The target is the phosphocarrier protein HPr from Mycoplasmatota.

Target sequence: MKEATFSIHYPYGMHARPATVLVAKANTFKSRITLTYRGNAVNMKSIMGVMSQGIPAKTPFKVAAEGVDEEAAILAIAGAIEDINSNL

Starting nanobody sequence: QVQLQESGGGLVQAGGSLRLSCAASGTINISLLYGWYRQAPGKERELVAGIIIGEHIKYADSVKGRFTISRDNAKNTVYLQMNSLKPEDTAVYYCAVHLLVWGPSWNFKAYWGQGTQVTVSS

In silico complex, binder last:
């Protein structure tokens, strides 16, 4: 299992736009991918699960990946978050 | 742990060119972003150009077609070729590296250079 802590700098936080990008990226991997915020874990491959967390901007959340491609999954999600956070 | 040194800034007339270099010392394992930000007086720091993990290159809209970022992996150095410079490009240019650092949990860290002044006169 590989995990890392991230935040979204998009002003509305984990809103539809960043959530759609991240869920799409997560769905390209075989690993089980879990997003945890304030003790609530959701399937990161589920748009409704991710958006239901209501994660504010610049607020930490954890992503964990477990499976054959777990390291690649974390790196790809990190890259997608970096891309989201660098858009102004 | 990582130190960044910018060079190549200076004063140039509008329409001119400059090439910025950023050399990294220390160990760079996994860079999520390696590139350039700038900050003009009274403005917030903004991304100019960055190489994102997976060789994805991103440019600010205001510099597309005029600026080119490149990387020499053997030297741990990124370059910003700035052509057709305009007075609005006047800013302090900062090199930045965003790393994913390994440990019990993987963590994000950002490293910044001290900045190099670019001044474009009309």
């Amino acid at each position: 299992m590989k995990e890392a802590t991230f935040s979204i700098h998009y002003p509305y936080g984990m809103h539809a736009r960043p959530a759609t990008v991240l869920v799409a990226k997560a769905n390209t991997f075989k690993s089980r991918i879990t997003l945890t915020y304030r003790g609530n874990a959701v399937n990161m491959k589920s748009i409704m699960g991710v958006m239901s967390q209501g994660i504010p901007a610049k607020t930490p959340f954890k992503v964990a990946a477990e499976g054959v491609d777990e390291e690649a999954a974390i790196l790809a999600i990190a890259g997608a978050i970096e891309d989201i956070n660098s858009n102004l | 742990q990582v130190q960044l040194q910018e060079s190549g800034g200076g004063l140039v007339q509008a329409g001119g060119s400059l090439r910025l270099s950023c050399a990294a010392s220390g160990t760079i394992n996994i860079s999520l972003l390696y590139g350039w930000y700038r900050q003009a007086p009274g403005k917030e720091r903004e991304l100019v150009a960055g190489i994102i993990i997976g060789e994805h290159i991103k440019y600010a809209d205001s510099v597309k077609g005029r600026f080119t970022i490149s990387r020499d992996n053997a030297k741990n150095t990124v370059y910003l070729q700035m052509n057709s410079l305009k007075p609005e490009d006047t800013a302090v240019y900062y090199c930045a590296v965003h790393l994913l650092v390994w440990g019990p949990s993987w963590n994000f860290k950002a490293y910044w250079g001290q900045g190099t002044q670019v001044t474009v006169s009309s």

All structures and outcomes described here are computed predictions rather than measurements, and real binding may differ.

## Candidate 1: position 30

Once arginine is introduced in place of the binder's Ile30, the predicted interaction with the target weakens. Ile30, in the CDR1 loop, rests against Leu75 on a target helix. With arginine, no reliable bound arrangement emerges, so its contacts are unknown. A long, charged side chain is probably a poor partner for the nonpolar leucine. The starting design remains the running best.

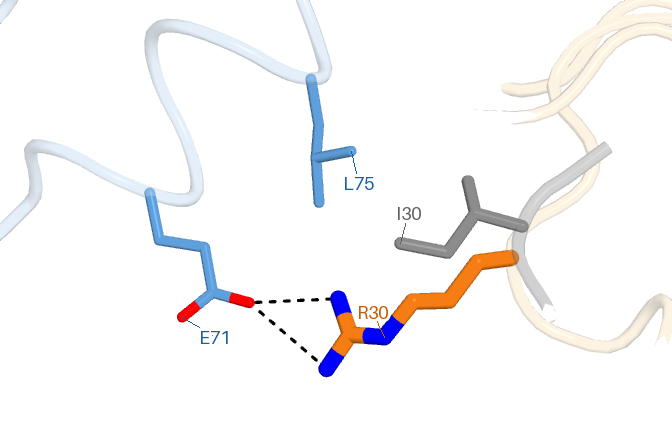
Arginine in place of Ile30 near target Glu71 and Leu75, with the old side chain gray, the new one orange and target residues blue. In every panel, a dashed line is a polar contact in that particular model; only those that persist from model to model count as bonds in the text.

## Candidate 2: position 32

The binder with asparagine in place of Leu32 is expected to bind less avidly than the running best. Leu32, also in CDR1, lies against target Ala78 and Glu82, one helical turn apart. The variant cannot be placed on the target with confidence. A plausible reading is that leucine covers the alanine's methyl group and the glutamate's carbon stem better than a polar amide can. Leu32 stays.

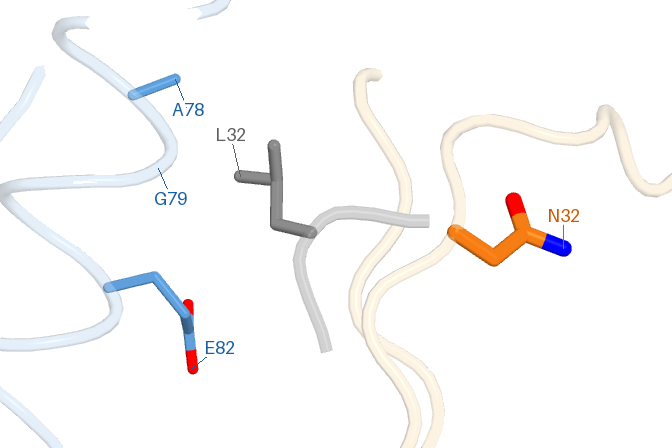
Asparagine in place of Leu32, overlaid on the earlier pose beside target Ala78, Gly79 and Glu82.

## Candidate 3: position 32

With lysine in place of the binder's Leu32, modelled binding appears diminished. One might expect lysine to pair with target Glu82, but no dependable complex emerges to support that. A nearby opposite charge apparently does not make up for losing leucine's fit against target Ala78 and Glu82, and the replacement is dropped.

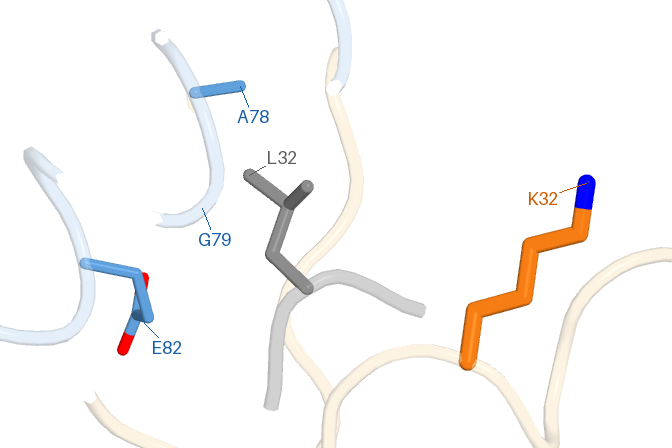
Lysine in place of Leu32, overlaid on the earlier pose beside target Ala78, Gly79 and Glu82.

## Candidate 4: position 108

The variant assessed here has valine in place of Phe108, and its predicted binding is far stronger than that of the running best. In CDR3, the phenylalanine only grazes target Glu82, whereas valine sits against Phe6 on a target strand. The binder's Trp106 also gains a backbone hydrogen bond with target Thr5 and loses contact with target Leu75. The smaller, strand-favoring valine may let CDR3 settle alongside the target strand. This becomes the running best.

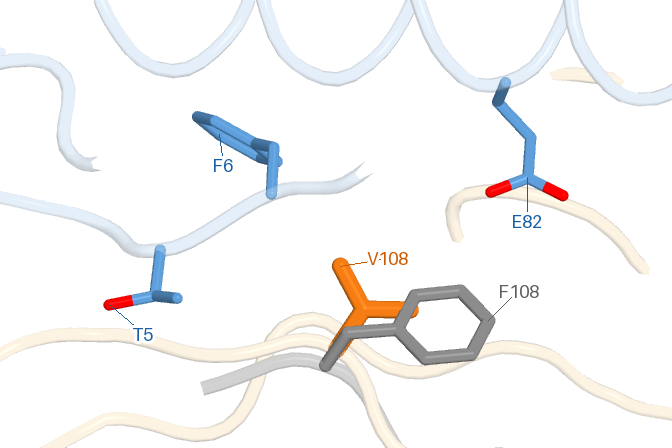
Valine in place of Phe108, with target Thr5, Phe6 and Glu82.

## Candidate 5: positions 59 and 106

Once the binder has arginine in place of Tyr59 and phenylalanine in place of Trp106, the computed interaction weakens greatly. Tyr59, in CDR2, only brushes target Leu88, and arginine finds no lasting contact. Trp106 lies against target Lys2, Ala4, Glu71 and Ile74, and its backbone bonds to target Glu3 and Thr5. Phenylalanine keeps most of this but loses Glu71 and Thr5.

New contacts from binder His56 to target Asp83 and binder Trp102 to target Glu71 do not compensate. The smaller ring is the likelier cause, but neither replacement is tested alone, and neither is kept.

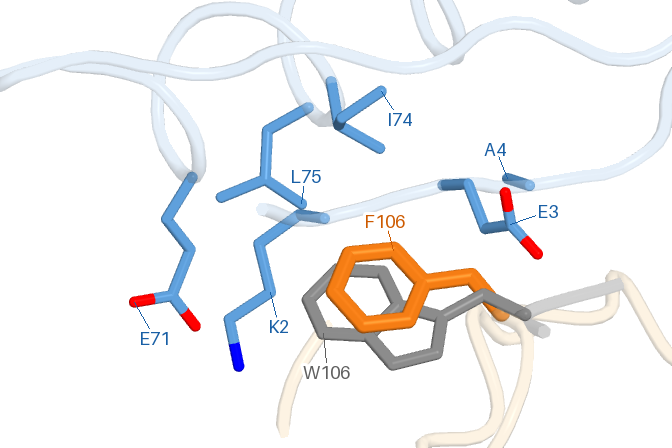
Phenylalanine in place of Trp106, with target Lys2, Glu3, Ala4, Glu71, Ile74 and Leu75.

## Candidate 6: position 105

The binder with glycine in place of Ser105 is predicted to bind more avidly than the running best. This CDR3 serine hydrogen-bonds to target Glu3, while glycine merely skims target Thr5. Elsewhere, binder Ile52, Leu100 and Trp102 gain contact with target Gly79, Phe6 and Lys2, respectively. Binder Leu33 eases away from target Glu82, and binder Trp106 gives up target Lys2 and its backbone bond to target Glu3.

Glycine's flexibility may allow a better overall seating of the loop, even at the cost of hydrogen bonds. Gly105 is carried forward with Val108.

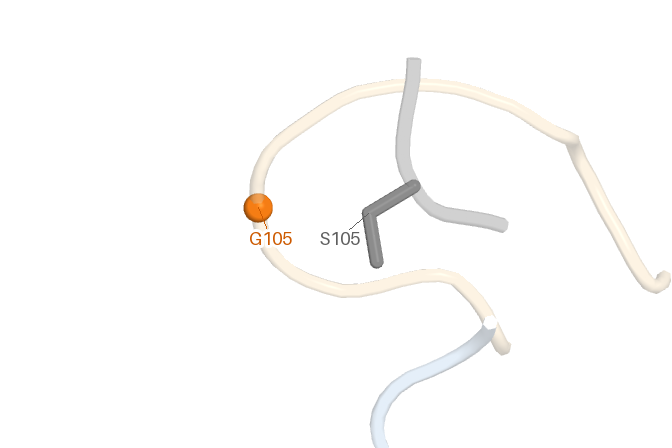
Glycine in place of Ser105, with the old binder overlaid on the new pose.

## Candidate 7: positions 32 and 59

With phenylalanine in place of Leu32 and aspartate in place of Tyr59, the nanobody's predicted binding appears sharply diminished. In the running best, Leu32 still meets target Ala78 and Glu82, while Tyr59 has no consistent partner. The variant yields no trustworthy complex. Suspicion falls on position 32, though this pair alone cannot separate the effects. Both are discarded.

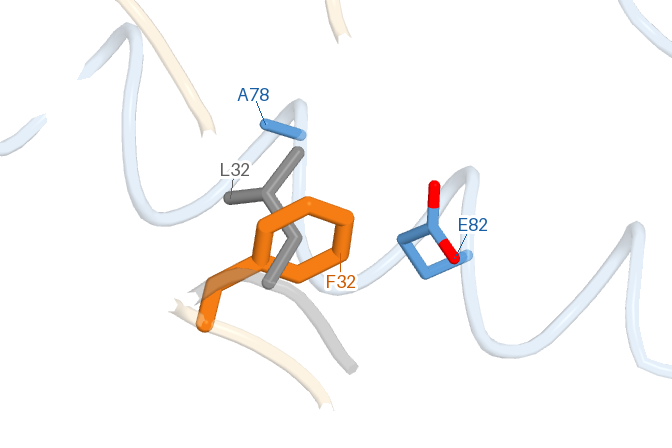
Phenylalanine in place of Leu32, overlaid on the earlier pose beside target Ala78 and Glu82.

## Candidate 8: position 32

This variant carries only phenylalanine in place of Leu32, and its computed binding is far weaker than that of the running best. Again its placement is uncertain, so phenylalanine does serious damage without any change at position 59. Being hydrophobic seems insufficient here: a broad, rigid ring may not fit where leucine meets target Ala78 and Glu82. The running best stands.

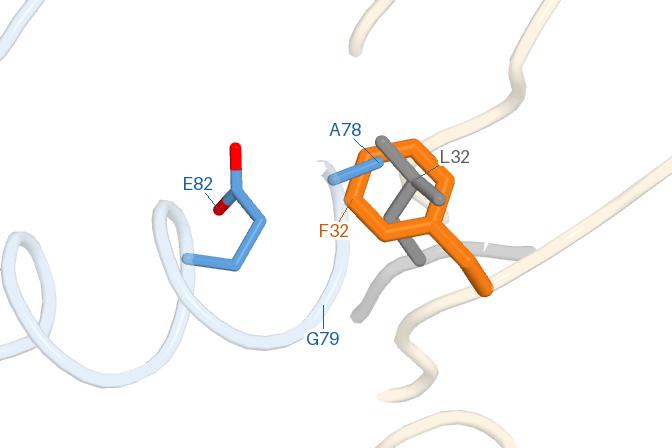
Phenylalanine in place of Leu32, with target Ala78, Gly79 and Glu82.

## Candidate 9: positions 54 and 56

Once arginine in place of Gly54 and glycine in place of His56 enter the binder's CDR2, the predicted interaction strengthens. Neither original residue holds a steady contact, nor does the new Gly56. Arg54, however, lies along target Ala72, Leu75 and Ala76, presumably using its carbon chain against this nonpolar patch.

Binder Glu55 gains contact with target Gly79 and Ala80, and binder Trp106 with target Ala4. Binder Leu100 leaves target Phe6, and binder Trp102 leaves target Lys2 and Glu71. Arginine may supply contact area while glycine helps the loop turn, but the credit belongs to the pair. Both join the running best.

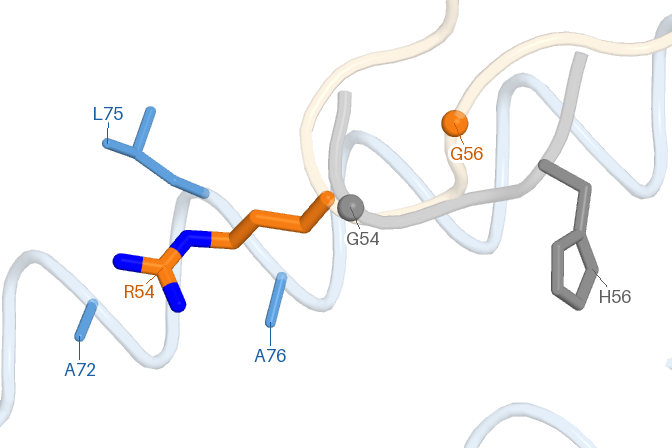
Arginine in place of Gly54 and glycine in place of His56, with target Ala72, Leu75 and Ala76.

## Candidate 10: position 52

The binder with tyrosine in place of Ile52 is expected to bind much less avidly than the running best. Ile52, in CDR2, nestles against target Gly79, Glu82 and Asp83. Tyrosine keeps only Glu82 and reaches toward target Ser86. Binder Glu55 loses target Gly79 and a salt bridge to target Lys25, while binder Arg54 leaves target Leu75 and nears the like charge of Lys25. Despite some new contacts elsewhere, the ring seems to unseat CDR2, and Ile52 stays.

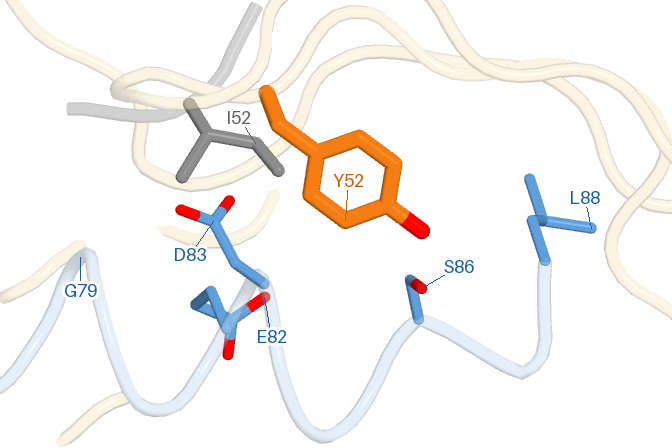
Tyrosine in place of Ile52, with target Gly79, Glu82, Asp83, Ser86 and Leu88.

## Candidate 11: positions 33 and 53

With phenylalanine in place of Leu33 and threonine in place of Ile53, the nanobody's modelled binding appears reduced. At position 33 in CDR1, either side chain only grazes target Glu82. In CDR2, Ile53 rests on target Leu75, whereas threonine makes only glancing contact with target Leu75 and Gly79. Binder Lys58 and Trp106 pick up target Leu88 and Glu3, respectively. The lost hydrophobic contact at position 53 may outweigh these gains, although its effect is not isolated. Neither replacement is retained.

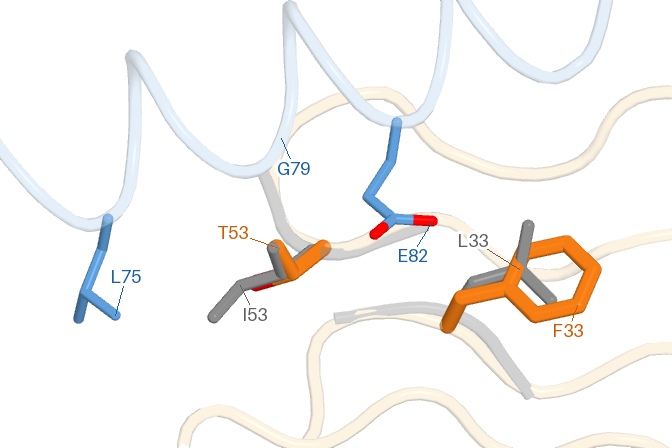
Threonine in place of Ile53 and phenylalanine in place of Leu33, with target Leu75, Gly79 and Glu82.

## Candidate 12: position 32

Here the variant has arginine in place of Leu32, and its predicted binding is far weaker than that of the running best. Leucine's contacts with target Ala78 and Glu82 give way to an unresolved complex. As with lysine, the chance of a salt bridge seems not to offset a long, charged side chain at this site. Leucine is kept.

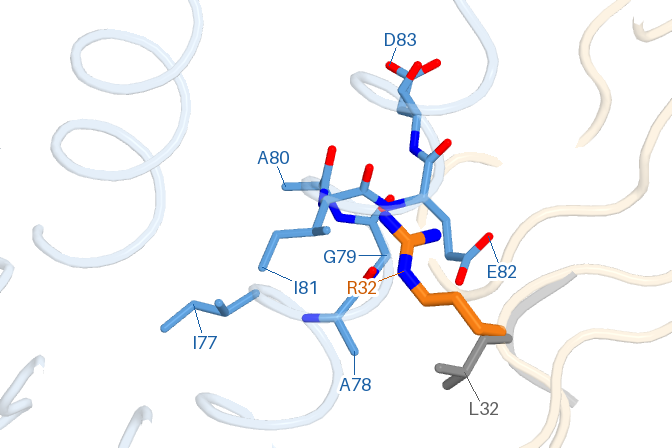
Arginine in place of Leu32, overlaid on the earlier pose beside target residues Ile77 through Asp83.

## Candidate 13: position 52

Once histidine is introduced in place of the binder's Ile52, the modelled interaction weakens markedly. Histidine hydrogen-bonds to target Asp83 but forfeits isoleucine's close fit against target Gly79, Glu82 and Asp83. Binder Glu55 also loses target Lys25, Gly79 and Ala80. Binder Leu33 regains target Glu82, and binder Trp106 its backbone bond to target Glu3, but the added contacts seem a poor trade for a well-seated CDR2. The replacement is dropped.

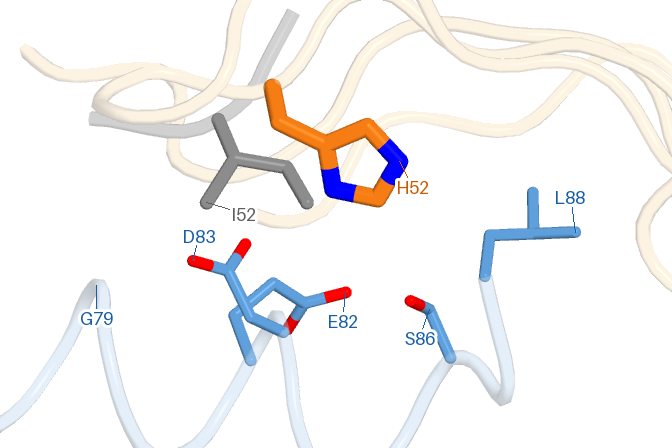
Histidine in place of Ile52, with target Gly79, Glu82, Asp83, Ser86 and Leu88.

## Candidate 14: position 32

The binder with tyrosine in place of Leu32 is predicted to bind far less avidly than the running best. No credible bound arrangement is found, so there are no new contacts to inspect. The result echoes phenylalanine and suggests that the space against target Ala78 and Glu82 does not suit an aromatic ring, with or without a hydroxyl. Leu32 remains.

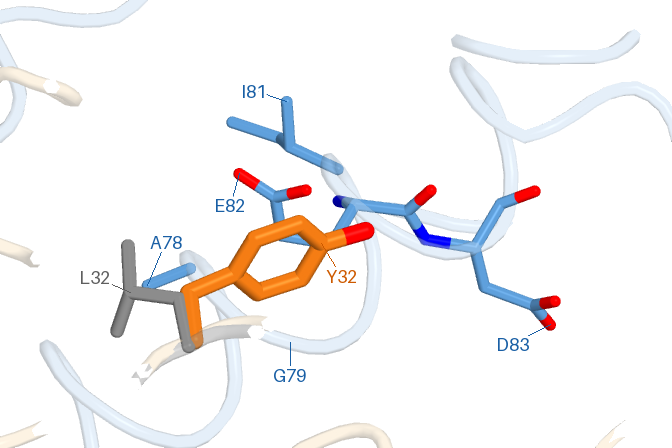
Tyrosine in place of Leu32, overlaid on the earlier pose beside target Ala78, Gly79, Ile81, Glu82 and Asp83.

## Candidate 15: position 52

With leucine in place of the binder's Ile52, computed binding appears greatly diminished. Leucine touches target Ser86 instead of Gly79, Glu82 and Asp83. As with tyrosine, binder Glu55 loses target Lys25 and Gly79, and binder Arg54 moves off target Leu75 toward Lys25. Because leucine and isoleucine are nonpolar isomers, the likely difference is shape: branching next to the backbone may suit the shallow spot at target Gly79. Isoleucine is retained.

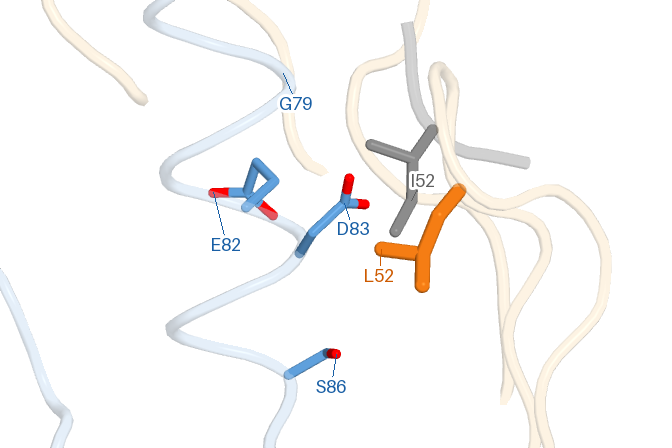
Leucine in place of Ile52, with target Gly79, Glu82, Asp83 and Ser86.

## Candidate 16: position 55

This variant has aspartate in place of Glu55, and its expected binding is weaker than that of the running best. Glu55, in CDR2, forms a salt bridge with target Lys25 and lies across target Gly79, Ala80 and Asp83, despite sharing the charge of Asp83. Aspartate keeps only the Asp83 contact, repulsion included, while binder Leu33 regains target Glu82. One carbon shorter, aspartate probably cannot reach the favorable partners. Glu55 stays.

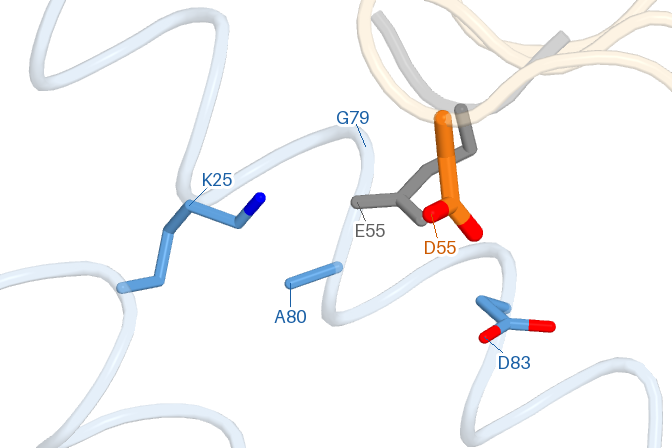
Aspartate in place of Glu55, with target Lys25, Gly79, Ala80 and Asp83.

## Candidate 17: position 100

Once tryptophan is introduced in place of the binder's Leu100, the predicted interaction weakens severely. Leu100, in CDR3, leans on target Met1, and the tryptophan variant has no well-defined position on the target. Its large ring system may crowd the place where CDR3 meets the start of the target chain. The running best is unchanged.

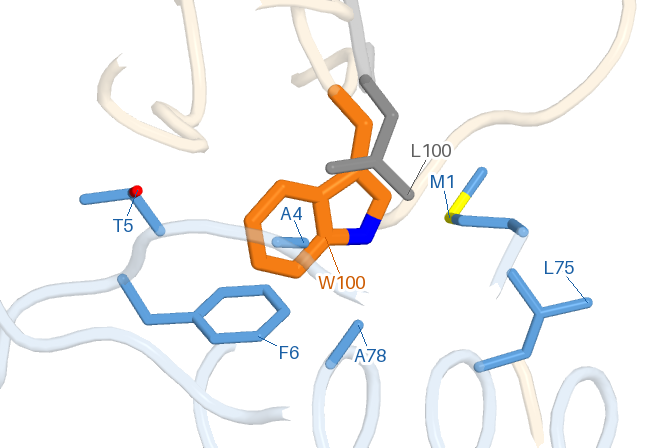
Tryptophan in place of Leu100, overlaid on the earlier pose beside target Met1, Ala4, Thr5, Phe6, Leu75 and Ala78.

## What the target asks of a binder

The best design overall is candidate 9, which differs from the start by Arg54, Gly56, Gly105 and Val108. Its interface is confidently modelled, and its predicted binding is far stronger than that of the starting design.

Final sequence: QVQLQESGGGLVQAGGSLRLSCAASGTINISLLYGWYRQAPGKERELVAGIIIREGIKYADSVKGRFTISRDNAKNTVYLQMNSLKPEDTAVYYCAVHLLVWGPGWNVKAYWGQGTQVTVSS

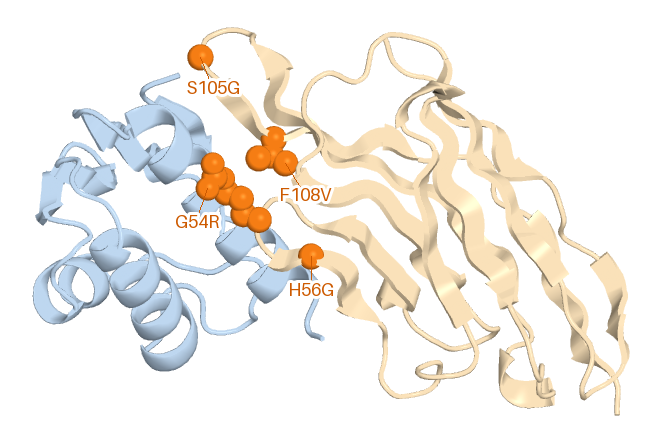
The final complex, with the target pale blue, the binder pale orange and the side chains that differ from the start as orange spheres.

Along the target helix from Ala72 to Ser86, the predictions favor closely fitted aliphatic side chains. Binder Ile30 and Ile53 cover target Leu75, binder Leu32 meets target Ala78 and Glu82, and binder Ile52 fits against target Gly79, Glu82 and Asp83. Framework Leu47 rests on target Ser86 and Leu88. At the other end, binder Arg54, favored together with Gly56, extends over target Ala72, Leu75 and Ala76.

Polar contacts surround this core. Binder position 55 appears to need glutamate's reach to pair with target Lys25. Binder Lys58 forms a salt bridge with target Asp83 and binder His98 a hydrogen bond with target Glu82, though neither is tested by replacement.

At the target's first strand, the predictions favor a CDR3 with flexible Gly105 and compact Val108, the latter against target Phe6. Binder Trp106 bonds through its backbone to target Thr5 and touches target Ala4 and Met1, the latter shared with binder Leu100.

The predictions argue against arginine at binder position 30, polar, charged or aromatic residues at 32, rings or even leucine at 52, a shorter acid at 55 and tryptophan at 100. Less certainly, they discourage shrinking Ile53 or Trp106. At the core of this interface, they favor preserving side-chain shape over adding bulk or a possible polar bond.